Designing a nanobody against an antitoxin

Target antitoxin: MYKIVMNWQERIVVDPKTLAGKPVVKGTRIAVEFVLDLLANGWHEPEILQNYPRLTHEDIQACLRYATALIKSERVYPIKVLQEGI

Starting nanobody: EVQLVESGGGLVQPGGSLRLSCAASGRAFLYQNTGWFRQAPGKGRELVASIELLEGTTYYPDSVEGRFTISRDNAKRMVYLQMNSLRAEDTAVYYCAAWAVGDDPSEVQYWGQGTQVTVSS

Modelled complex:
């Protein structure tokens, strides 16, 4: 059996029976979006790991990589390209 | 870090009502599940109500179902337990509790100091 997913995809799973099919950290009921909300609200990794002992550093990184992959693949409404350069 | 402080306990007659309050401090509370446990003399702590942070799903054991109601106010950082139709067997120390999202009530991280509820005729 070939693994076509080696990094974050081994740590992020979708199970229709878990949180209505939201992406979660494998082996937990913690949604990727929940981890991202913690980070966005200014939580540092040590505080996250202390309060969510089922998570690892690699799990937090996997959540960020999942979000990055989603953003790269999602069609975004055009933003105005600045005339002067950037 | 979460600190939990219960209030509202006291002496009440059978059939009476009480409302317990739990004041929480620390921002970690806003990202945790919460519940109420009780411990009768000579017994272990038992869960009597829980409310999940994300979906608001509540749970009650059969012994209190229909009589107790948990609610939560994140803006005020409060958890409440409305107890109606109280019985002598509800006499216990009641504890506010919090645990991580993704865990169940067997993995409590933070406990309050407890408030005594006494139901006596």
């Amino acid at each position: 059996m070939y693994k076509i997913v080696m990094n974050w995809q081994e740590r992020i799973v979708v199970d229709p029976k878990t949180l209505a099919g939201k992406p979660v950290v494998k082996g937990t009921r913690i949604a990727v979006e929940f981890v991202l909300d913690l980070l966005a609200n200014g939580w540092h990794e040590p505080e996250i790991l202390q309060n969510y002992p089922r998570l690892t550093h690699e799990d937090i990184q996997a959540c960020l990589r999942y979000a990055t992959a989603l953003i790269k693949s999602e069609r975004v409404y055009p933003i105005k390209v600045l005339q002067e350069g950037i | 870090e979460v600190q939990l402080v219960e209030s509202g306990g006291g002496l009440v007659q059978p059939g009476g009502s009480l409302r317990l309050s739990c004041a929480a401090s620390g921002r970690a509370f806003l990202y945790q599940n919460t519940g109420w446990f009780r411990q009768a003399p000579g017994k272990g702590r038992e869960l009597v109500a829980s409310i999940e942070l994300l979906e608001g799903t509540t749970y009650y054991p059969d012994s209190v179902e229909g009589r107790f109601t948990i609610s939560r106010d994140n803006a005020k950082r409060m958890v409440y337990l409305q107890m109606n139709s109280l019985r002598a067997e509800d006499t216990a120390v009641y504890y506010c509790a919090a645990w991580a999202v993704g865990d169940d009530p067997s993995e409590v991280q933070y406990w309050g100091q407890g408030t005594q509820v006494t139901v006596s005729s």

All structures and binding effects described here are computed estimates, and confirming them would take experiments.

The first variant carried Ala100→Ser in the nanobody's CDR3 (numbering runs sequentially along each chain). The starting design, which served as the template, could not be placed reliably on the target, so Ala100 had no known partners. The predicted effect was negative. The variant also lacked a dependable pose, leaving the cause unclear.

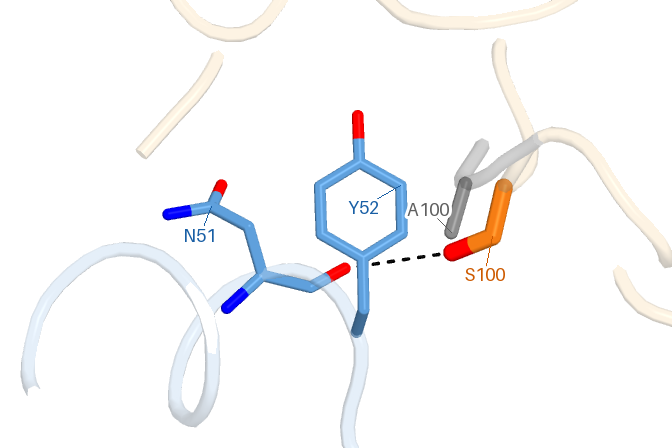
Ala100→Ser with target Asn51 and Tyr52, showing the old side chain in gray, the new one in orange and target residues in blue. Here and below, any dashes link polar atoms that lie close in one sampled model; only those that persist from model to model count as bonds in the text.

Tyr31→Phe removed a hydroxyl from a CDR1 residue whose contacts were likewise unknown. The predicted effect was neutral, and the template was kept. This variant did settle into a pose, however, with Phe31 against the target's Phe34, Leu38, Asn41 and Trp43 and a backbone hydrogen bond to Tyr52. That largely hydrophobic patch seemed able to accept an aromatic ring.

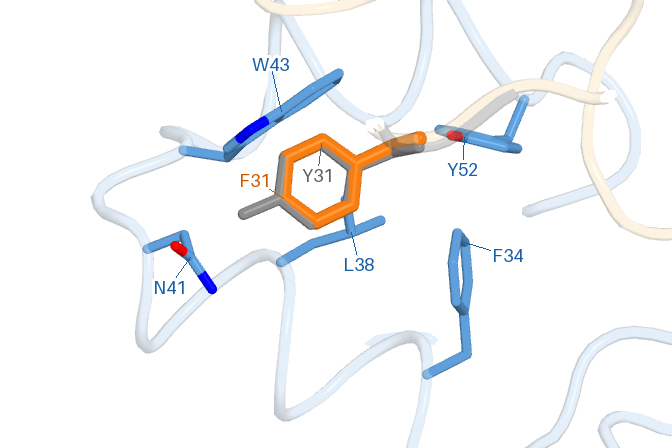
Tyr31→Phe with target Phe34, Leu38, Asn41, Trp43 and Tyr52.

Arg27→Gln replaced a positive charge in CDR1, with no assigned partner, by a neutral amide. This had a negative predicted effect. No trustworthy pose emerged, so a role for the charge could only be suspected.

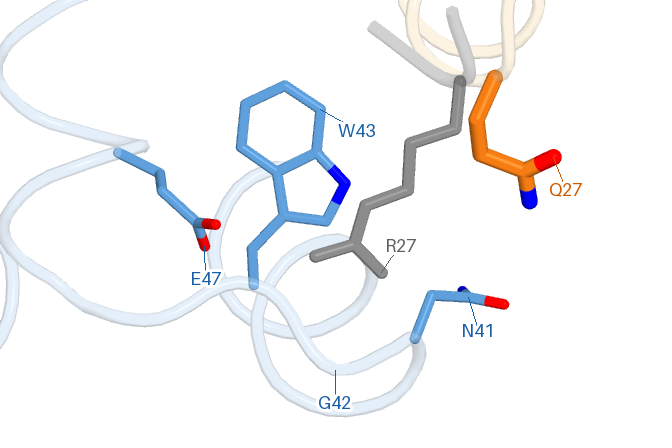
Arg27→Gln with target Asn41, Gly42, Trp43 and Glu47.

Ala28→Asn + Tyr31→Phe + Ala100→Thr + Val101→Pro altered CDR1 and CDR3 together, at residues with no established contacts. Their combined predicted effect was negative, and the binding position was uncertain. Since Phe31 alone had been neutral, the other mutations were the likelier cause, though none could be singled out.

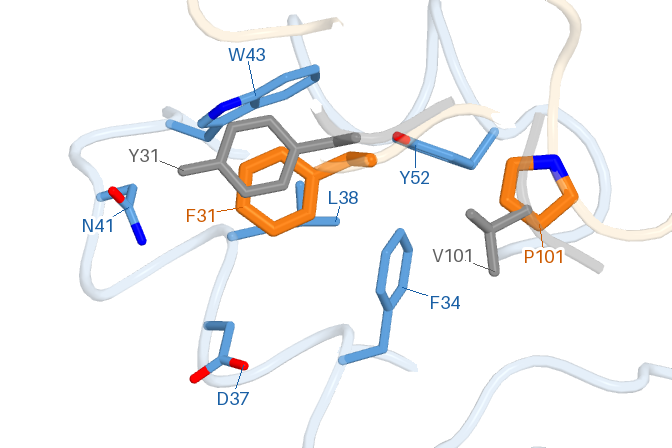
Tyr31→Phe and Val101→Pro with target Phe34, Asp37, Leu38, Asn41, Trp43 and Tyr52.

Arg27→Glu reversed the charge of the same unplaced CDR1 arginine. The predicted effect was negative, again without a reliable pose. Together with the glutamine result, this suggested that the arginine's charge or reach was useful.

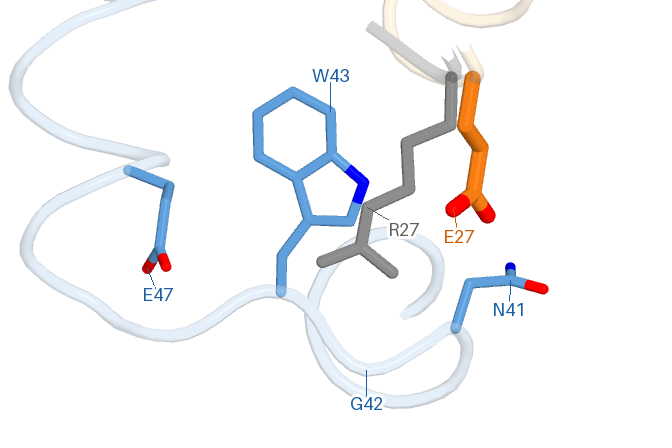
Arg27→Glu with target Asn41, Gly42, Trp43 and Glu47.

Val101→Thr swapped a methyl for a hydroxyl in CDR3, where the valine's partners were still undefined. The mutation was negative in its predicted effect and gave no clear pose. The two residues have nearly the same shape, which pointed to the added polarity as a possible cause.

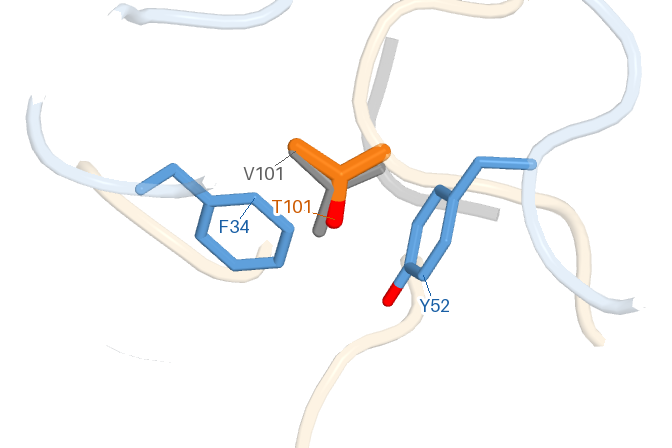
Val101→Thr with target Phe34 and Tyr52.

Tyr31→Val put a small, branched side chain in place of the CDR1 tyrosine, still without known contacts. A negative effect was predicted, and the variant could not be docked with confidence. Valine was probably too short to cover the patch that phenylalanine had reached.

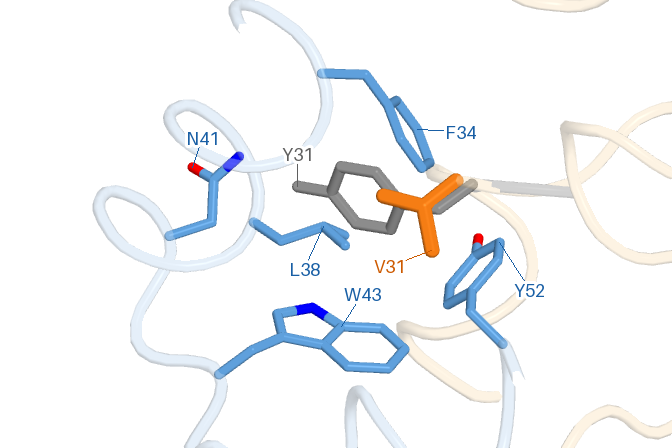
Tyr31→Val with target Phe34, Leu38, Asn41, Trp43 and Tyr52.

Tyr31→Trp exchanged that tyrosine for a larger aromatic residue. The predicted effect was positive, and this variant became the template. Trp31 lay against the target's helical Phe34, Asp37, Leu38 and Asn41 and the loop residue Trp43, with a backbone hydrogen bond to Tyr52. Its double ring, which reached Asp37 where phenylalanine had not, probably filled the patch more completely than the smaller side chains could.

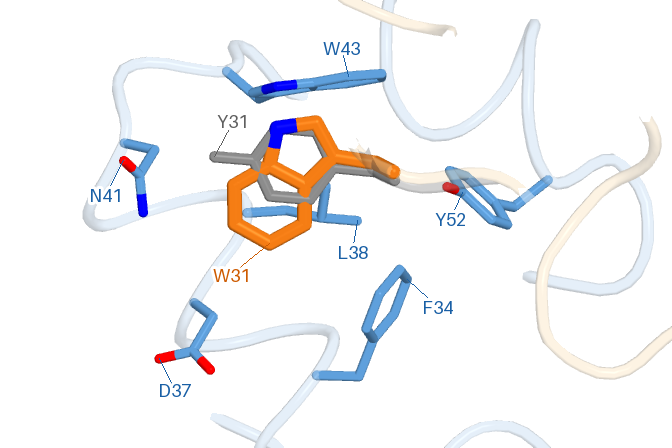
Tyr31→Trp with target Phe34, Asp37, Leu38, Asn41, Trp43 and Tyr52.

Ala100→Ser was then applied to the new template, in which Ala100 rested on the target's Tyr52. Its predicted effect was negative, and the pose became uncertain. A hydroxyl may have suited this spot beside an aromatic ring less well than a plain methyl group.

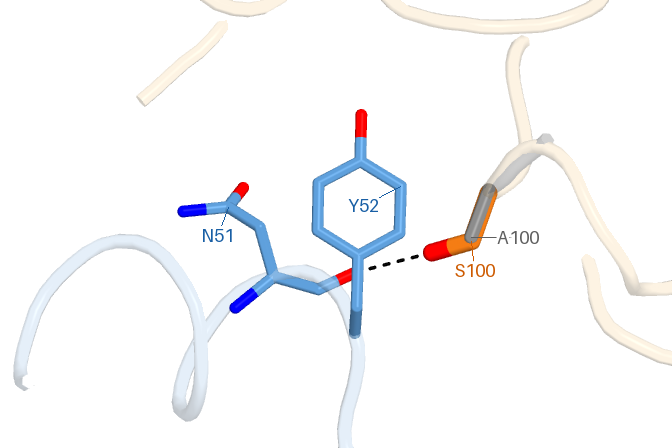
Ala100→Ser with target Asn51 and Tyr52.

Gly102→Asp added a charged side chain where CDR3 only grazed the target's loop residues Arg29 and Ile30. The predicted effect was strongly negative, with no credible pose remaining. Although an acid near an arginine might look attractive, there may have been no room for it, or the CDR3 loop may have needed glycine's flexibility.

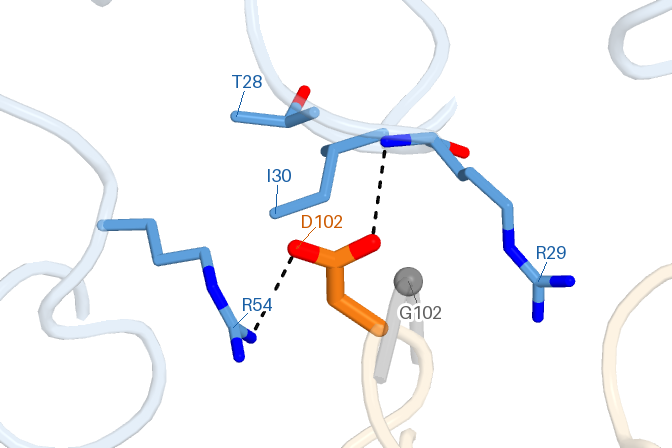
Gly102→Asp with target Thr28, Arg29, Ile30 and Arg54.

Gln109→Leu changed a CDR3 residue that hydrogen-bonded to the backbone of the target's Asn51. Here the predicted effect was strongly positive, and the variant took over as the template. Leu109 nestled against Asn51 and Pro53, while the nanobody's Gln32 gained a hydrogen bond to Asn51. Covering the nonpolar proline ring was probably worth more than the lost bond, since exposed polar groups can bond to water instead.

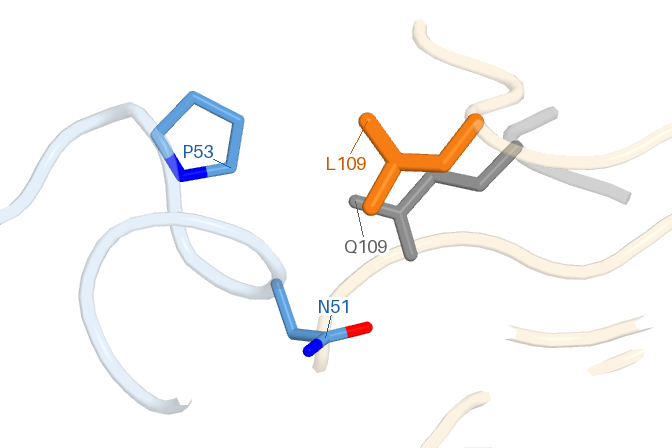
Gln109→Leu with target Asn51 and Pro53.

Ala100→Ser was tried on this template too, where the alanine still touched the target's Tyr52. The predicted effect proved negative. Ser100 kept that contact and added a hydrogen bond to the backbone of Asn51, but the bond may not have repaid the cost of stripping water from the hydroxyl.

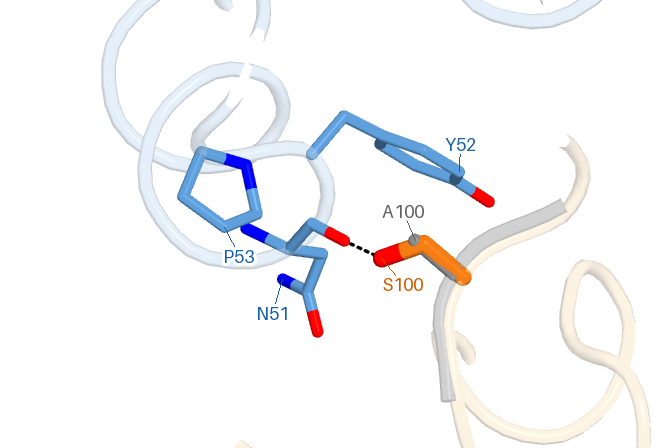
Ala100→Ser with target Asn51, Tyr52 and Pro53.

Val101→Ile lengthened a CDR3 side chain that leaned on the target's Phe34. This gave a negative predicted effect. Ile101 touched both Phe34 and Tyr52, and the nanobody's Tyr110 came up against Asn51, so the contacts did not explain the loss. The site may have had little space for an extra carbon.

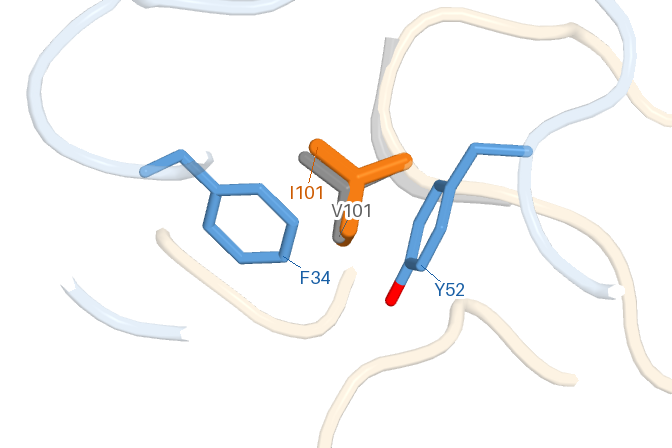
Val101→Ile with target Phe34 and Tyr52.

Arg27→Asp + Leu54→Ile + Gly102→Ala + Leu109→Tyr involved all three CDRs. In the template, Arg27 formed a salt bridge with the target's Glu47, hydrogen-bonded to the backbone of Asn41 and Gly42, and lay along Trp43. Leu54 in CDR2 met Phe34, Gly102 brushed Arg29 and Ile30, and Leu109 covered Asn51 and Pro53. The predicted effect was strongly negative, and no reliable pose survived. Trading the salt bridge for an acid near Glu47 was a plausible cause, consistent with the earlier Arg27 variants, but any of the four mutations could have contributed.

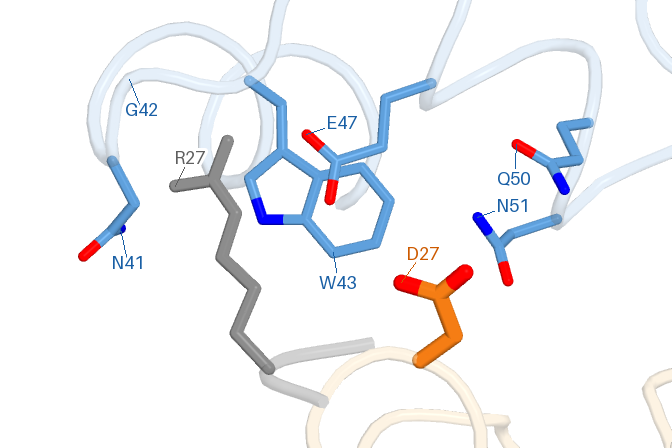
Arg27→Asp, overlaid on the template's pose, with target Asn41, Gly42, Trp43, Glu47, Gln50 and Asn51.

Val101→Asn placed an amide where valine contacted the target's Phe34. A strongly negative effect was predicted. Asn101 still touched Phe34, but a polar group was probably a poor partner for that ring. With threonine and isoleucine also unfavorable, the position appeared to need both valine's nonpolar character and its size.

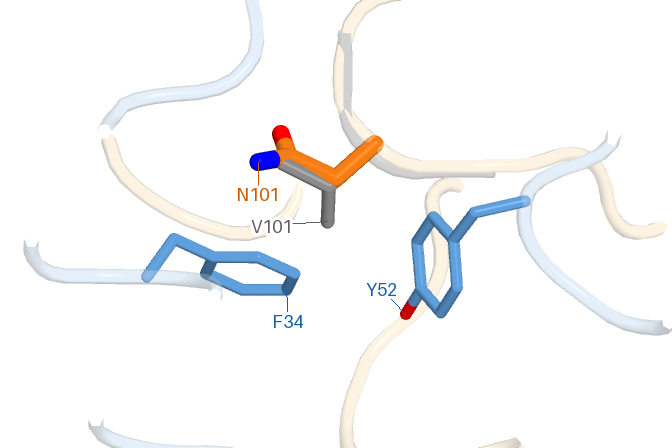
Val101→Asn with target Phe34 and Tyr52.

Gln32→Leu + Glu55→Asp + Thr57→Ser + Ala100→Ser came next. Gln32 in CDR1 had hydrogen-bonded to the target's Asn51 and Ala100 had touched Tyr52, while Glu55 and Thr57 in CDR2 made no lasting contact. The predicted effect was positive, and all four mutations were carried forward. Leu32 and Ser100 both sat against Tyr52, Ser100 bonded to the backbone of Asn51, and Asp55 and Ser57 still had no steady partners. The nanobody's Val101 gained side-chain contact and a backbone hydrogen bond with Tyr52, and its Tyr110 settled against Asn51. Closer enclosure of Tyr52 may have driven the gain, but no mutation could be credited individually. Ser100, negative each time it was tried alone, may have been helped by its new neighbors or simply outweighed by them.

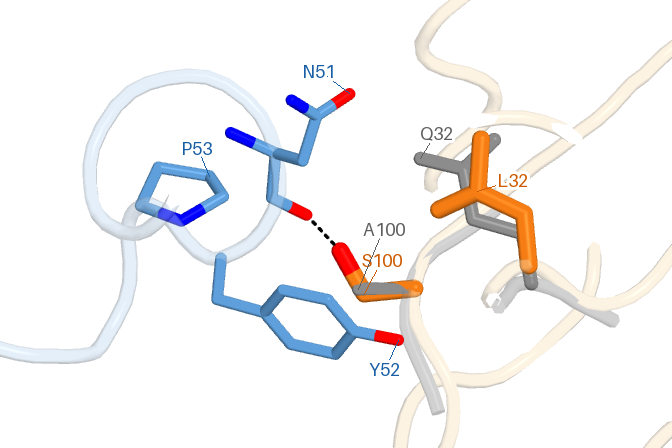
Ala100→Ser and Gln32→Leu with target Asn51, Tyr52 and Pro53.

That variant was the best overall, differing from the start by Tyr31→Trp + Gln32→Leu + Glu55→Asp + Thr57→Ser + Ala100→Ser + Gln109→Leu. The total predicted effect was strongly positive, although the modelled interface was only moderately certain.

Final nanobody: EVQLVESGGGLVQPGGSLRLSCAASGRAFLWLNTGWFRQAPGKGRELVASIELLDGSTYYPDSVEGRFTISRDNAKRMVYLQMNSLRAEDTAVYYCAAWSVGDDPSEVLYWGQGTQVTVSS

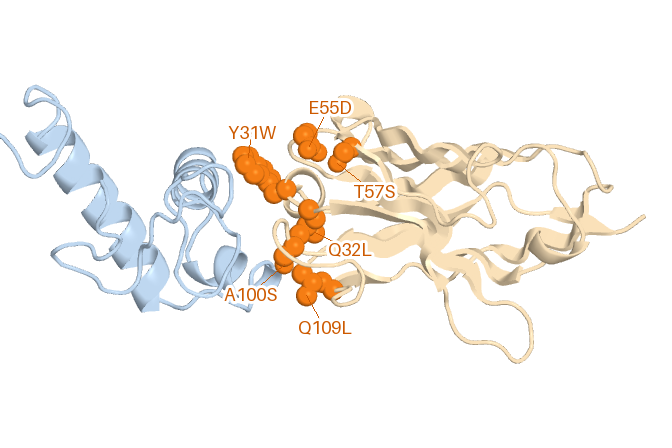
The final complex, with the target in pale blue, the nanobody in pale orange and side chains that differ from the start as orange spheres.

Against this target, the predictions favored well-fitted nonpolar side chains with charged pairs alongside. The clearest gains came from a large aromatic tryptophan at nanobody position 31, over the target's Phe34, Leu38 and Trp43, and a leucine at 109, against Asn51 and Pro53. Valine was preferred at 101, beside Phe34 and Tyr52, as were arginine at 27, facing Glu47, and glycine at 102. Leu32 and Ser100 around Tyr52 were supported only as part of a combination. The model also paired the nanobody's Ala28 with Trp43, Leu54 with Phe34, Asp103 with Arg54 through a salt bridge, and Tyr110 with Asn51, though none of these was tested alone. The predictions argued against removing or reversing the charge at 27, a small residue at 31, serine at 100 on its own, a polar or larger residue at 101, and an acid at 102.